The target is a Cro/Cl family transcriptional regulator from Neisseriaceae, possibly just one domain of the protein. The site is a largely helical patch with adjoining loops, mixing hydrophobic and charged side chains, and the binder is an antibody Fv. All structures and outcomes here are computed predictions, and none comes from a binding experiment.

Target sequence: MTITEFLEARQMTVNAFSRLLGCHQPDLTRWAKGTRPVPAHWCVAIEQKTDGAVTRKELRPHDYAQIWPELAA

Starting Fv: VH: EVQLVQSGAEVKKPGESLKISCQSSGYTSTDYFMGWVRQMPGKGLEWMGIIDLEDLSTRYSPSFQGQVTISADKSISTAYLQWSSLKASDTAMYYCVRVNYGSMNEALDYWGQGTLVTVSS VL: AIQLTQSPSSLSASVGDRVTITCRASQGVLRYFAWYQQKPGKAPKLLIYDASSLQSGVPSRFSGSGSGTDFTLTISSLQPEDFATYYCQQSLYSPSTFGGGTKVEIK

Co-folded model of the target and the binder:
Amino acid sequence: MTITEFLEARQMTVNAFSRLLGCHQPDLTRWAKGTRPVPAHWCVAIEQKTDGAVTRKELRPHDYAQIWPELAA
Amino acid sequence: EVQLVQSGAEVKKPGESLKISCQSSGYTSTDYFMGWVRQMPGKGLEWMGIIDLEDLSTRYSPSFQGQVTISADKSISTAYLQWSSLKASDTAMYYCVRVNYGSMNEALDYWGQGTLVTVSS
Amino acid sequence: AIQLTQSPSSLSASVGDRVTITCRASQGVLRYFAWYQQKPGKAPKLLIYDASSLQSGVPSRFSGSGSGTDFTLTISSLQPEDFATYYCQQSLYSPSTFGGGTKVEIK
Repeated sequence: MTITEFLEARQMTVNAFSRLLGCHQPDLTRWAKGTRPVPAHWCVAIEQKTDGAVTRKELRPHDYAQIWPELAA
Repeated sequence: EVQLVQSGAEVKKPGESLKISCQSSGYTSTDYFMGWVRQMPGKGLEWMGIIDLEDLSTRYSPSFQGQVTISADKSISTAYLQWSSLKASDTAMYYCVRVNYGSMNEALDYWGQGTLVTVSS
Repeated sequence: AIQLTQSPSSLSASVGDRVTITCRASQGVLRYFAWYQQKPGKAPKLLIYDASSLQSGVPSRFSGSGSGTDFTLTISSLQPEDFATYYCQQSLYSPSTFGGGTKVEIK
């Protein structure tokens, strides 16, 4: 799922998700809109916190294989 | 020790209003969602909805949207379930629940003792 | 809403038996899955969260497995205190939903 799809599926607010992640809410809003790339360490955190519902590949679809070579298949 | 203590059993007539409560203790209530689960006599469990104690936002099951109001008073760590006009079909056990801490899975890790609501003419 | 089909609806077993309860989701819920135990006149109690993680204070004879659509609760050696009704739950999609329950009775 994308961040937006995950929030919609669960009817979860950006405020609640940012609190669960421990990130700055305006940053999460920009990540969800795609107006700012998600930093690599936040990609890992989001994947772990969402138990794989939102993956690193989905968060960085254009360069995930350069950042995490183990995901290149 | 985490505790969810619910208000006592209620005997009501159709058309009456009711507000039942659940007071939490032993943890920081604004760090968690709280919710309500219905169990009709001899039946299974039904997720009714949850409330975020930090911002008071709610999520309802469509089956209960517009039928009940979930609210909270975070100054006293208390969640509420409210009906404006009870029906005989509202006769059930109502459980207050805490949503799992720090997890996206939203499992219900602590349960109140239940409040039996009986609605009869 | 996501339907959870729980099987069997009831079973009879003896102390010491291995008991398996299954739950199937109408669509994939990843690992957003939990199991609860309810004894008569009591509130439910969380046993398993994240499909396979054991809740604190729950005996190790309880285990959960599965992901996606097919989930299993196993009691490795049934004890007298395990005679209860068990419920599965998914929490990926709102509204969260429960299975219909499985009553475990003394044979």

Binder residues carry H: for the heavy chain or L: for the light chain, and target residues have no prefix. Numbering runs sequentially along each chain rather than following an antibody scheme. Each design is built from and compared with the reference, meaning the best design so far, which is initially the starting Fv.

## Design 1: H:F33I/L:Y32D

H:F33, in CDR-H1, rests against A16. L:Y32, in CDR-L1, lies against F6, R10 and T50 and hydrogen-bonds to the T50 backbone.

The pair is predicted to destabilize the complex severely. The model finds no reliable pose, so there are no new contacts to inspect. Both swaps remove an aromatic ring, and aspartate also brings a charge to a partly hydrophobic surface. Either could be responsible.

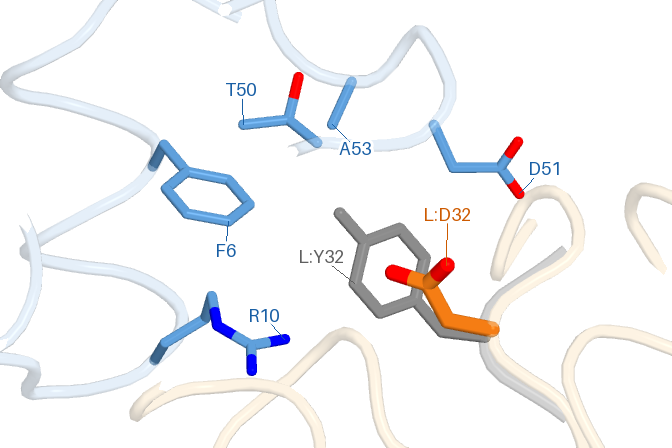
L:Y32D laid onto the earlier design's pose near F6, R10 and T50, with the old side chain in gray, the new one in orange and target residues in blue. Throughout, dashed lines are the polar contacts of just the one model drawn; the text goes by what most predictions agree on, which may be fewer bonds.

## Design 2: H:M104I/H:E106D

Both positions are in CDR-H3. H:M104 sits in a pocket lined by F6, F17, L20, K49 and T50, with its backbone hydrogen-bonded to R10. H:E106 lies along R10 and forms a salt bridge with it.

This design scores below the reference. Isoleucine keeps most of the pocket contacts but misses F17, while aspartate keeps the salt bridge but no longer lies along the arginine. Both replacements have less reach, which probably loosens the fit, though their effects cannot be separated.

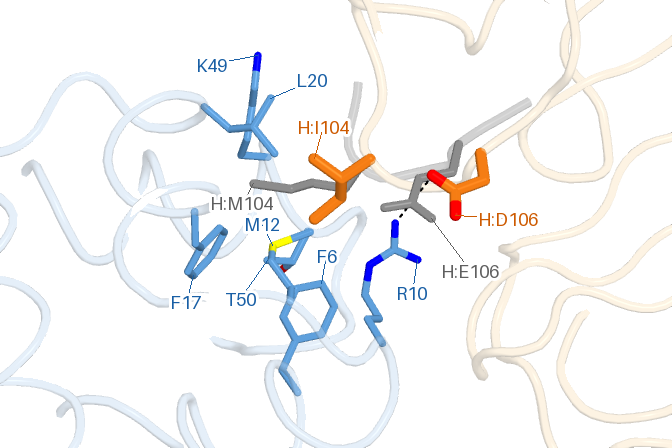
H:M104I/H:E106D with R10 and the pocket residues, including F6, F17 and L20.

## Design 3: H:M104F

Here the methionine in the pocket between F6, F17, L20, K49 and T50 becomes phenylalanine, with nothing else changed.

Predicted binding is improved. The ring keeps all of methionine's partners and the backbone hydrogen bond to R10, and it also reaches M12. A larger, more rigid hydrophobic group likely fills the pocket more completely. H:M104F is carried forward in the new reference.

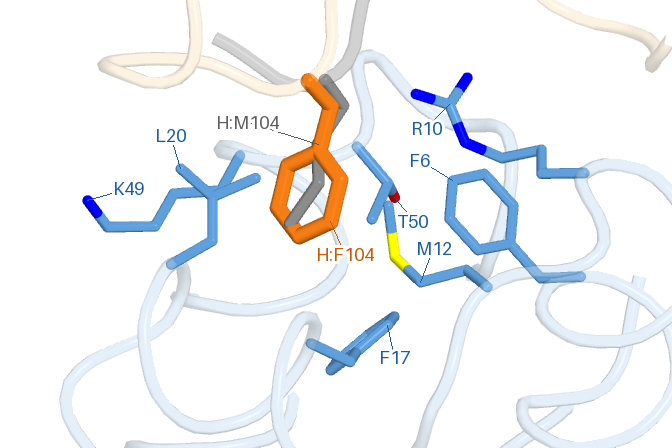
H:M104F among F6, M12, F17, L20, K49 and T50.

## Design 4: H:R59L/H:F104Y

H:R59, in CDR-H2, hydrogen-bonds to the backbone of R10 and Q11 and leans against Q11. H:F104 occupies the pocket, touching F6, M12, F17, L20, K49 and T50.

The design comes out far behind in the prediction, with no dependable pose. Leucine cannot make arginine's side-chain hydrogen bonds, and tyrosine would push a hydroxyl into greasy surroundings where it may lack a partner. Both are plausible costs, and neither is tested alone.

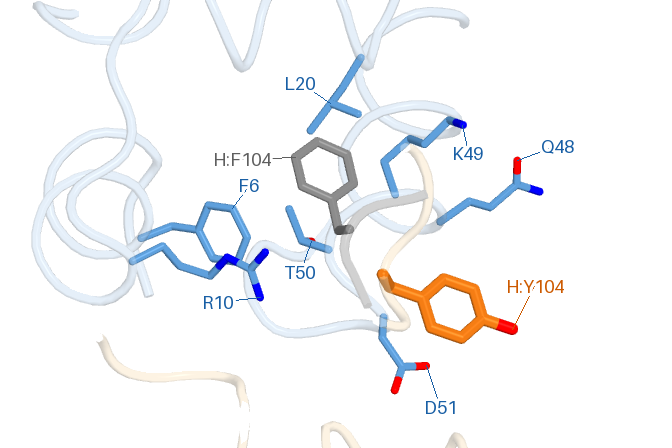
H:F104Y with F6, R10, L20 and the stretch from Q48 to D51.

## Design 5: L:S94Y

L:S94, in CDR-L3, makes a backbone-to-backbone hydrogen bond with A9 and nestles against R10 and Q11.

By the model, this variant is much less likely to bind, and it cannot be placed on the target with confidence. A hydrogen bond between backbones requires the chains to come close together, so there is probably too little room here for a tyrosine ring.

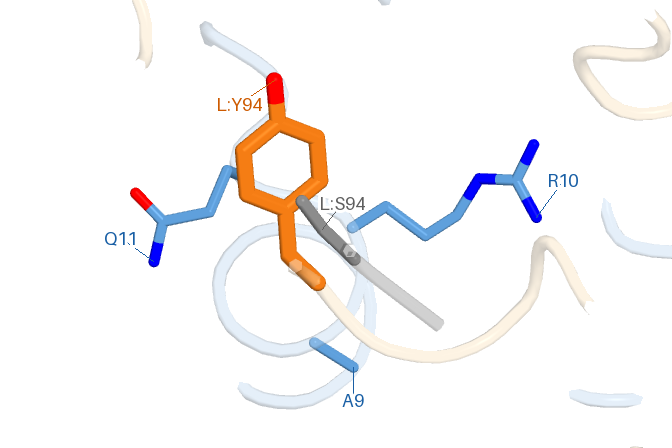
L:S94Y beside A9, R10 and Q11.

## Design 6: H:Y101F/H:G102Q

These neighbors belong to CDR-H3. In the reference, H:Y101 contacts A16 and L20 and hydrogen-bonds to the A16 backbone, while H:G102 only grazes L20.

Together the swaps are predicted to stabilize the complex. Phenylalanine gives up the hydrogen bond but now lies against R19 as well as A16 and L20. Glutamine still only brushes L20. The ring may settle better on the helix without its hydroxyl, or replacing glycine may stiffen the loop, so the credit belongs to the pair. Both swaps join H:M104F in the reference.

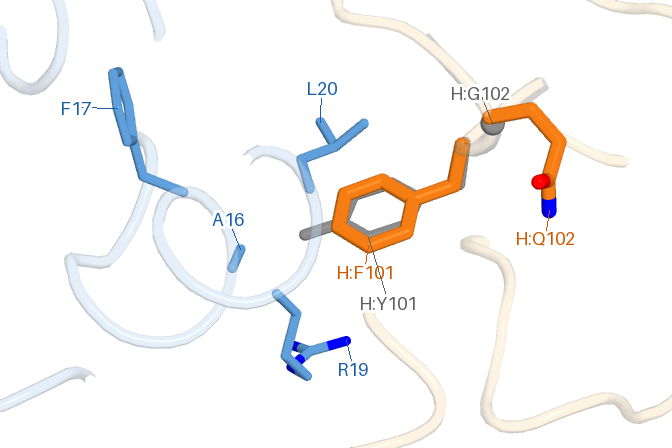
H:Y101F/H:G102Q next to A16, F17, R19 and L20.

## Design 7: H:F104M/L:Y32F

H:F104, whose pocket contacts include M12, goes back to methionine. L:Y32, which in this reference touches T50 and hydrogen-bonds to its backbone, loses its hydroxyl.

Predicted binding is reduced. Methionine no longer reaches M12. L:F32 lacks the hydrogen bond, although it spreads across F6, R10, T50, D51 and A53. Elsewhere, H:R59 gains contact with R10, and L:S94 hydrogen-bonds to Q11. Undoing the swap from design 3 could be enough to explain the drop, so the value of the tyrosine hydroxyl remains uncertain.

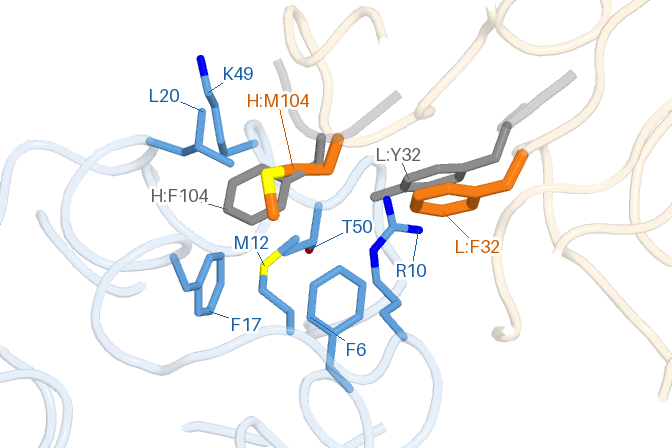
H:F104M/L:Y32F with target residues including F6, R10, M12 and T50.

## Design 8: L:Y32E

This time L:Y32, with its T50 contact and hydrogen bond to the T50 backbone, is the only position changed.

The swap scores far below the reference and yields no trustworthy pose. Both designs with an acid here lose their pose, whereas the one with phenylalanine keeps it. That suggests the ring matters, and a carboxylate may also be repelled by nearby D51.

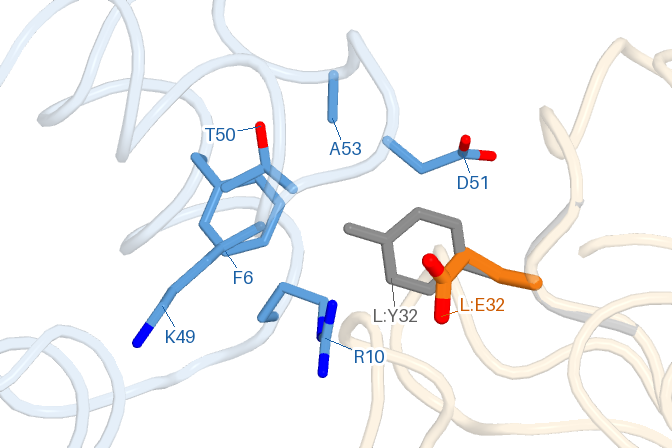
L:Y32E laid onto the earlier design's pose near F6, R10, T50 and D51.

## Design 9: L:L92P

L:L92, in CDR-L3, touches M1 with its side chain and hydrogen-bonds to R10 through its backbone.

Proline is predicted to destabilize the complex greatly, and the model settles on no clear arrangement. Proline restricts backbone geometry and has no amide hydrogen, so it may distort the stretch of loop that holds R10. It would also offer M1 less hydrophobic surface.

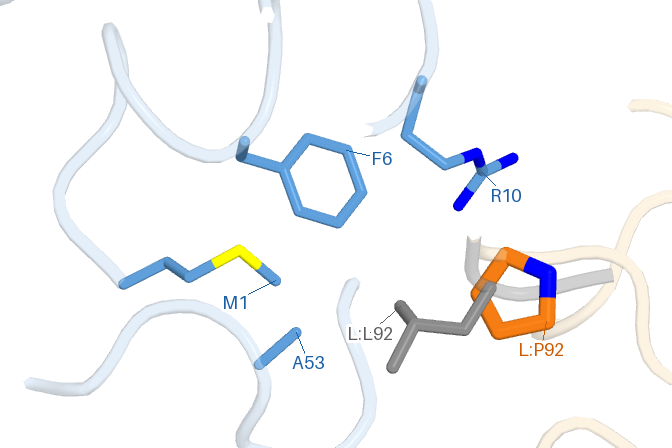
L:L92P laid onto the earlier design's pose near M1, F6, R10 and A53.

## Design 10: H:D55I

H:D55, in CDR-H2, hydrogen-bonds to T13 and forms a salt bridge with R19.

Predicted binding is essentially unchanged, and the reference stays. Isoleucine gives up both polar interactions and rests against T13 and N15 instead, while L:S94 picks up a hydrogen bond to Q11. The new contacts may offset the losses. The salt bridge may also be dispensable because H:D52 pairs with R19 too.

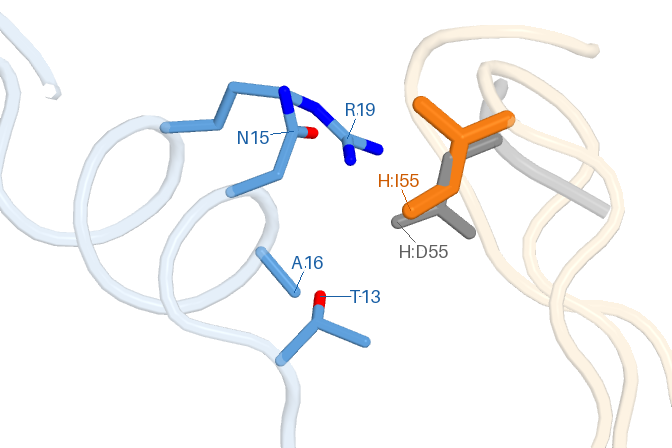
H:D55I near T13, N15, A16 and R19.

## Design 11: L:L30R/L:S94R

L:L30, in CDR-L1, touches A53. L:S94 sits against R10 and Q11, its backbone bonded to that of A9.

This pair falls far behind in the prediction. L:R30 hydrogen-bonds to the D51 backbone and contacts G52 and A53. L:R94 keeps the A9 bond and the Q11 contact but loses R10. The wider interface shifts as well: L:R31 gains a salt bridge with D51 and L:Y93 reaches M1, but H:F104 exchanges F6 for D51, and the bridge from H:D55 to R19 breaks.

A long cation beside R10 may push the binder out of position, in keeping with the crowding suspected in design 5, although L:L30R could contribute.

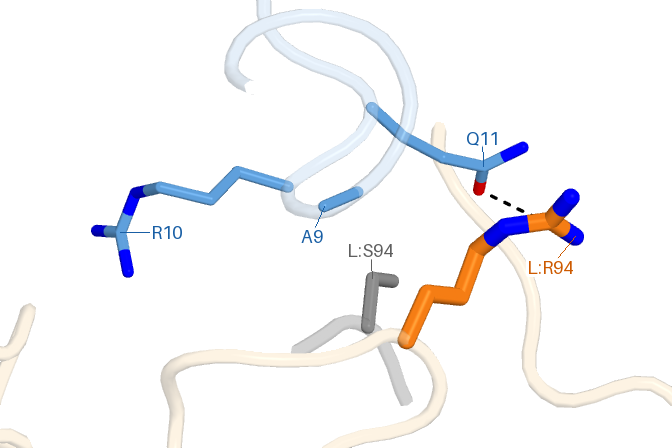
L:S94R beside A9, R10 and Q11.

## Design 12: H:R59A/L:S94G

Both residues contact Q11. H:R59 also hydrogen-bonds to the backbone of R10 and Q11, with its charge close to the like charge of R10, and L:S94 touches R10 and bonds to A9.

The model rates this design less likely to bind. Alanine retains only the Q11 contact, and glycine only the A9 bond. The hydrogen bond from L:L92 to R10 and the salt bridge from H:D55 to R19 also disappear, while L:R31, L:Y93 and L:P95 gain contacts with D51, M1 and Q11, respectively. Any relief of charge repulsion seems outweighed by the looser grip around R10, with the share of each swap unknown.

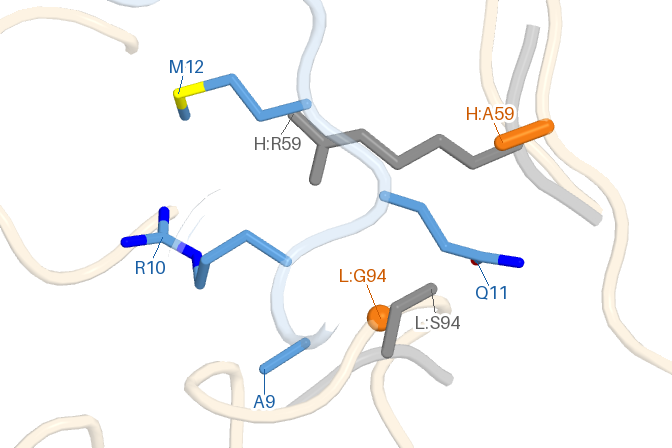
L:S94G/H:R59A with A9, R10, Q11 and M12.

## Design 13: H:F104L

Leucine replaces the ring that contacts F6, M12, F17, L20, K49 and T50.

It scores about level with the reference, which keeps phenylalanine. Leucine loses F17 but holds the other pocket contacts and the backbone bond to R10, and L:S94 adds a hydrogen bond to Q11. Aromaticity therefore appears optional. Leucine and phenylalanine both reach M12, unlike methionine and isoleucine, which may mark the better fit.

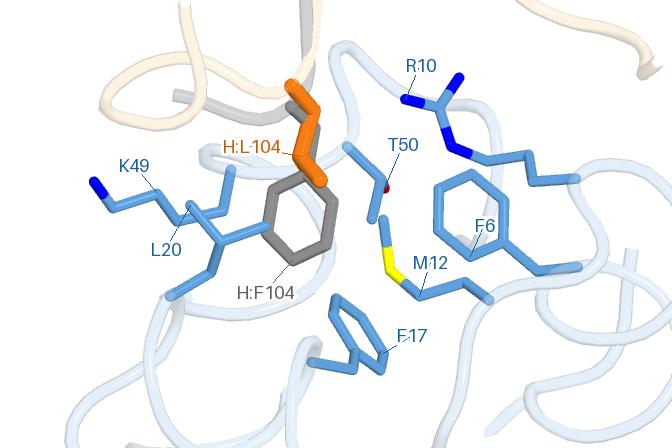
H:F104L among F6, M12, F17, L20, K49 and T50.

## Design 14: H:T30N

H:T30, in CDR-H1, makes only glancing contact with R19.

The prediction shows no real change, so the swap is not kept. Asparagine has no consistent contact with the target. Exchanging small polar residues at the rim presumably leaves little to gain or lose.

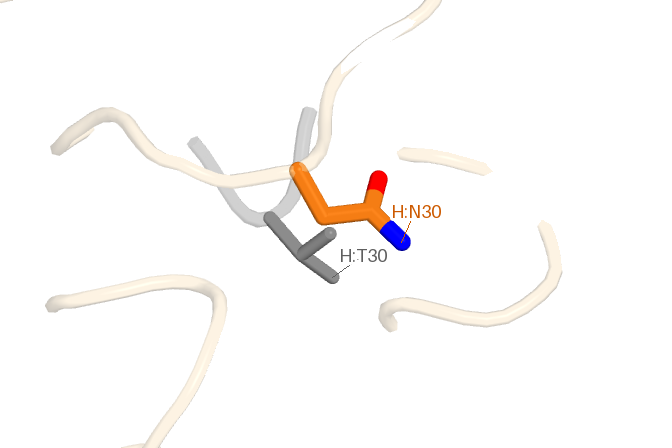
H:T30N, with no target residue close enough to be drawn.

## Design 15: H:D55W

The aspartate that hydrogen-bonds to T13 and pairs with R19 now becomes tryptophan.

Predicted binding is sharply reduced. Tryptophan touches and hydrogen-bonds to N15, but both original interactions are gone, and H:E54 loses contact with R19. New contacts from L:R31 to D51 and L:Y93 to M1 do not compensate. Since isoleucine is tolerated, the lost charge alone is an unlikely explanation. More probably, the bulky indole displaces CDR-H2 from R19.

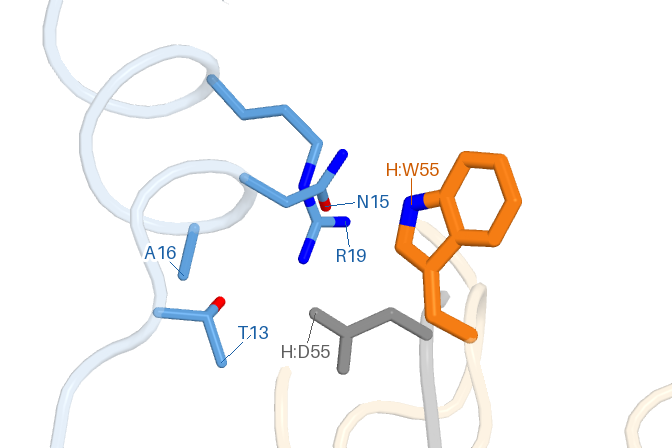
H:D55W near T13, N15, A16 and R19.

## The resulting Fv

The best overall is design 6, carrying H:Y101F/H:G102Q/H:M104F. It comes out far ahead of the starting Fv in the prediction, and its interface is modelled with confidence.

Final sequence: VH: EVQLVQSGAEVKKPGESLKISCQSSGYTSTDYFMGWVRQMPGKGLEWMGIIDLEDLSTRYSPSFQGQVTISADKSISTAYLQWSSLKASDTAMYYCVRVNFQSFNEALDYWGQGTLVTVSS VL: AIQLTQSPSSLSASVGDRVTITCRASQGVLRYFAWYQQKPGKAPKLLIYDASSLQSGVPSRFSGSGSGTDFTLTISSLQPEDFATYYCQQSLYSPSTFGGGTKVEIK

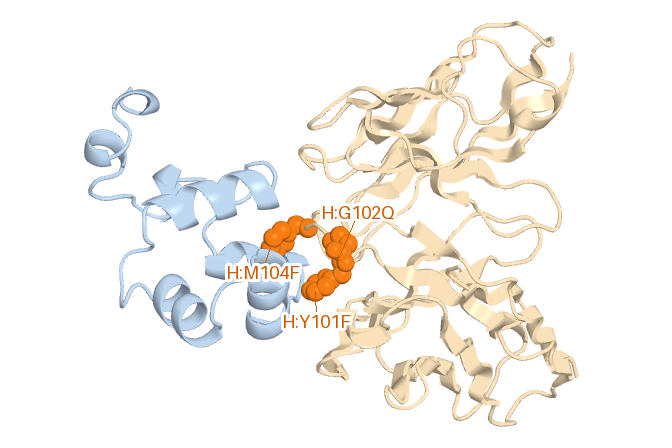
The whole final complex, with the target in pale blue, the binder in pale orange and side chains that differ from the start as orange spheres.

## What this target wants

The predictions favor a well-fitting hydrophobe at H:104, either phenylalanine or leucine, in the pocket around F6, M12 and L20. They also favor H:F101 against A16, R19 and L20, though it is tested only together with H:Q102.

Around R10 and Q11, the favored designs keep the H:E106 salt bridge, the H:R59 hydrogen bonds and the backbone bonds from H:104, L:L92 and L:S94. The evidence for H:E106 and H:R59 comes only from paired swaps. L:32 appears to need a ring beside T50, with tyrosine the best-supported choice. The edge near R19 is more forgiving, accepting asparagine at H:30 and either aspartate or isoleucine at H:55.

By these predictions, the things to avoid are acids at L:32, proline at L:92, large side chains at L:94 and tryptophan at H:55.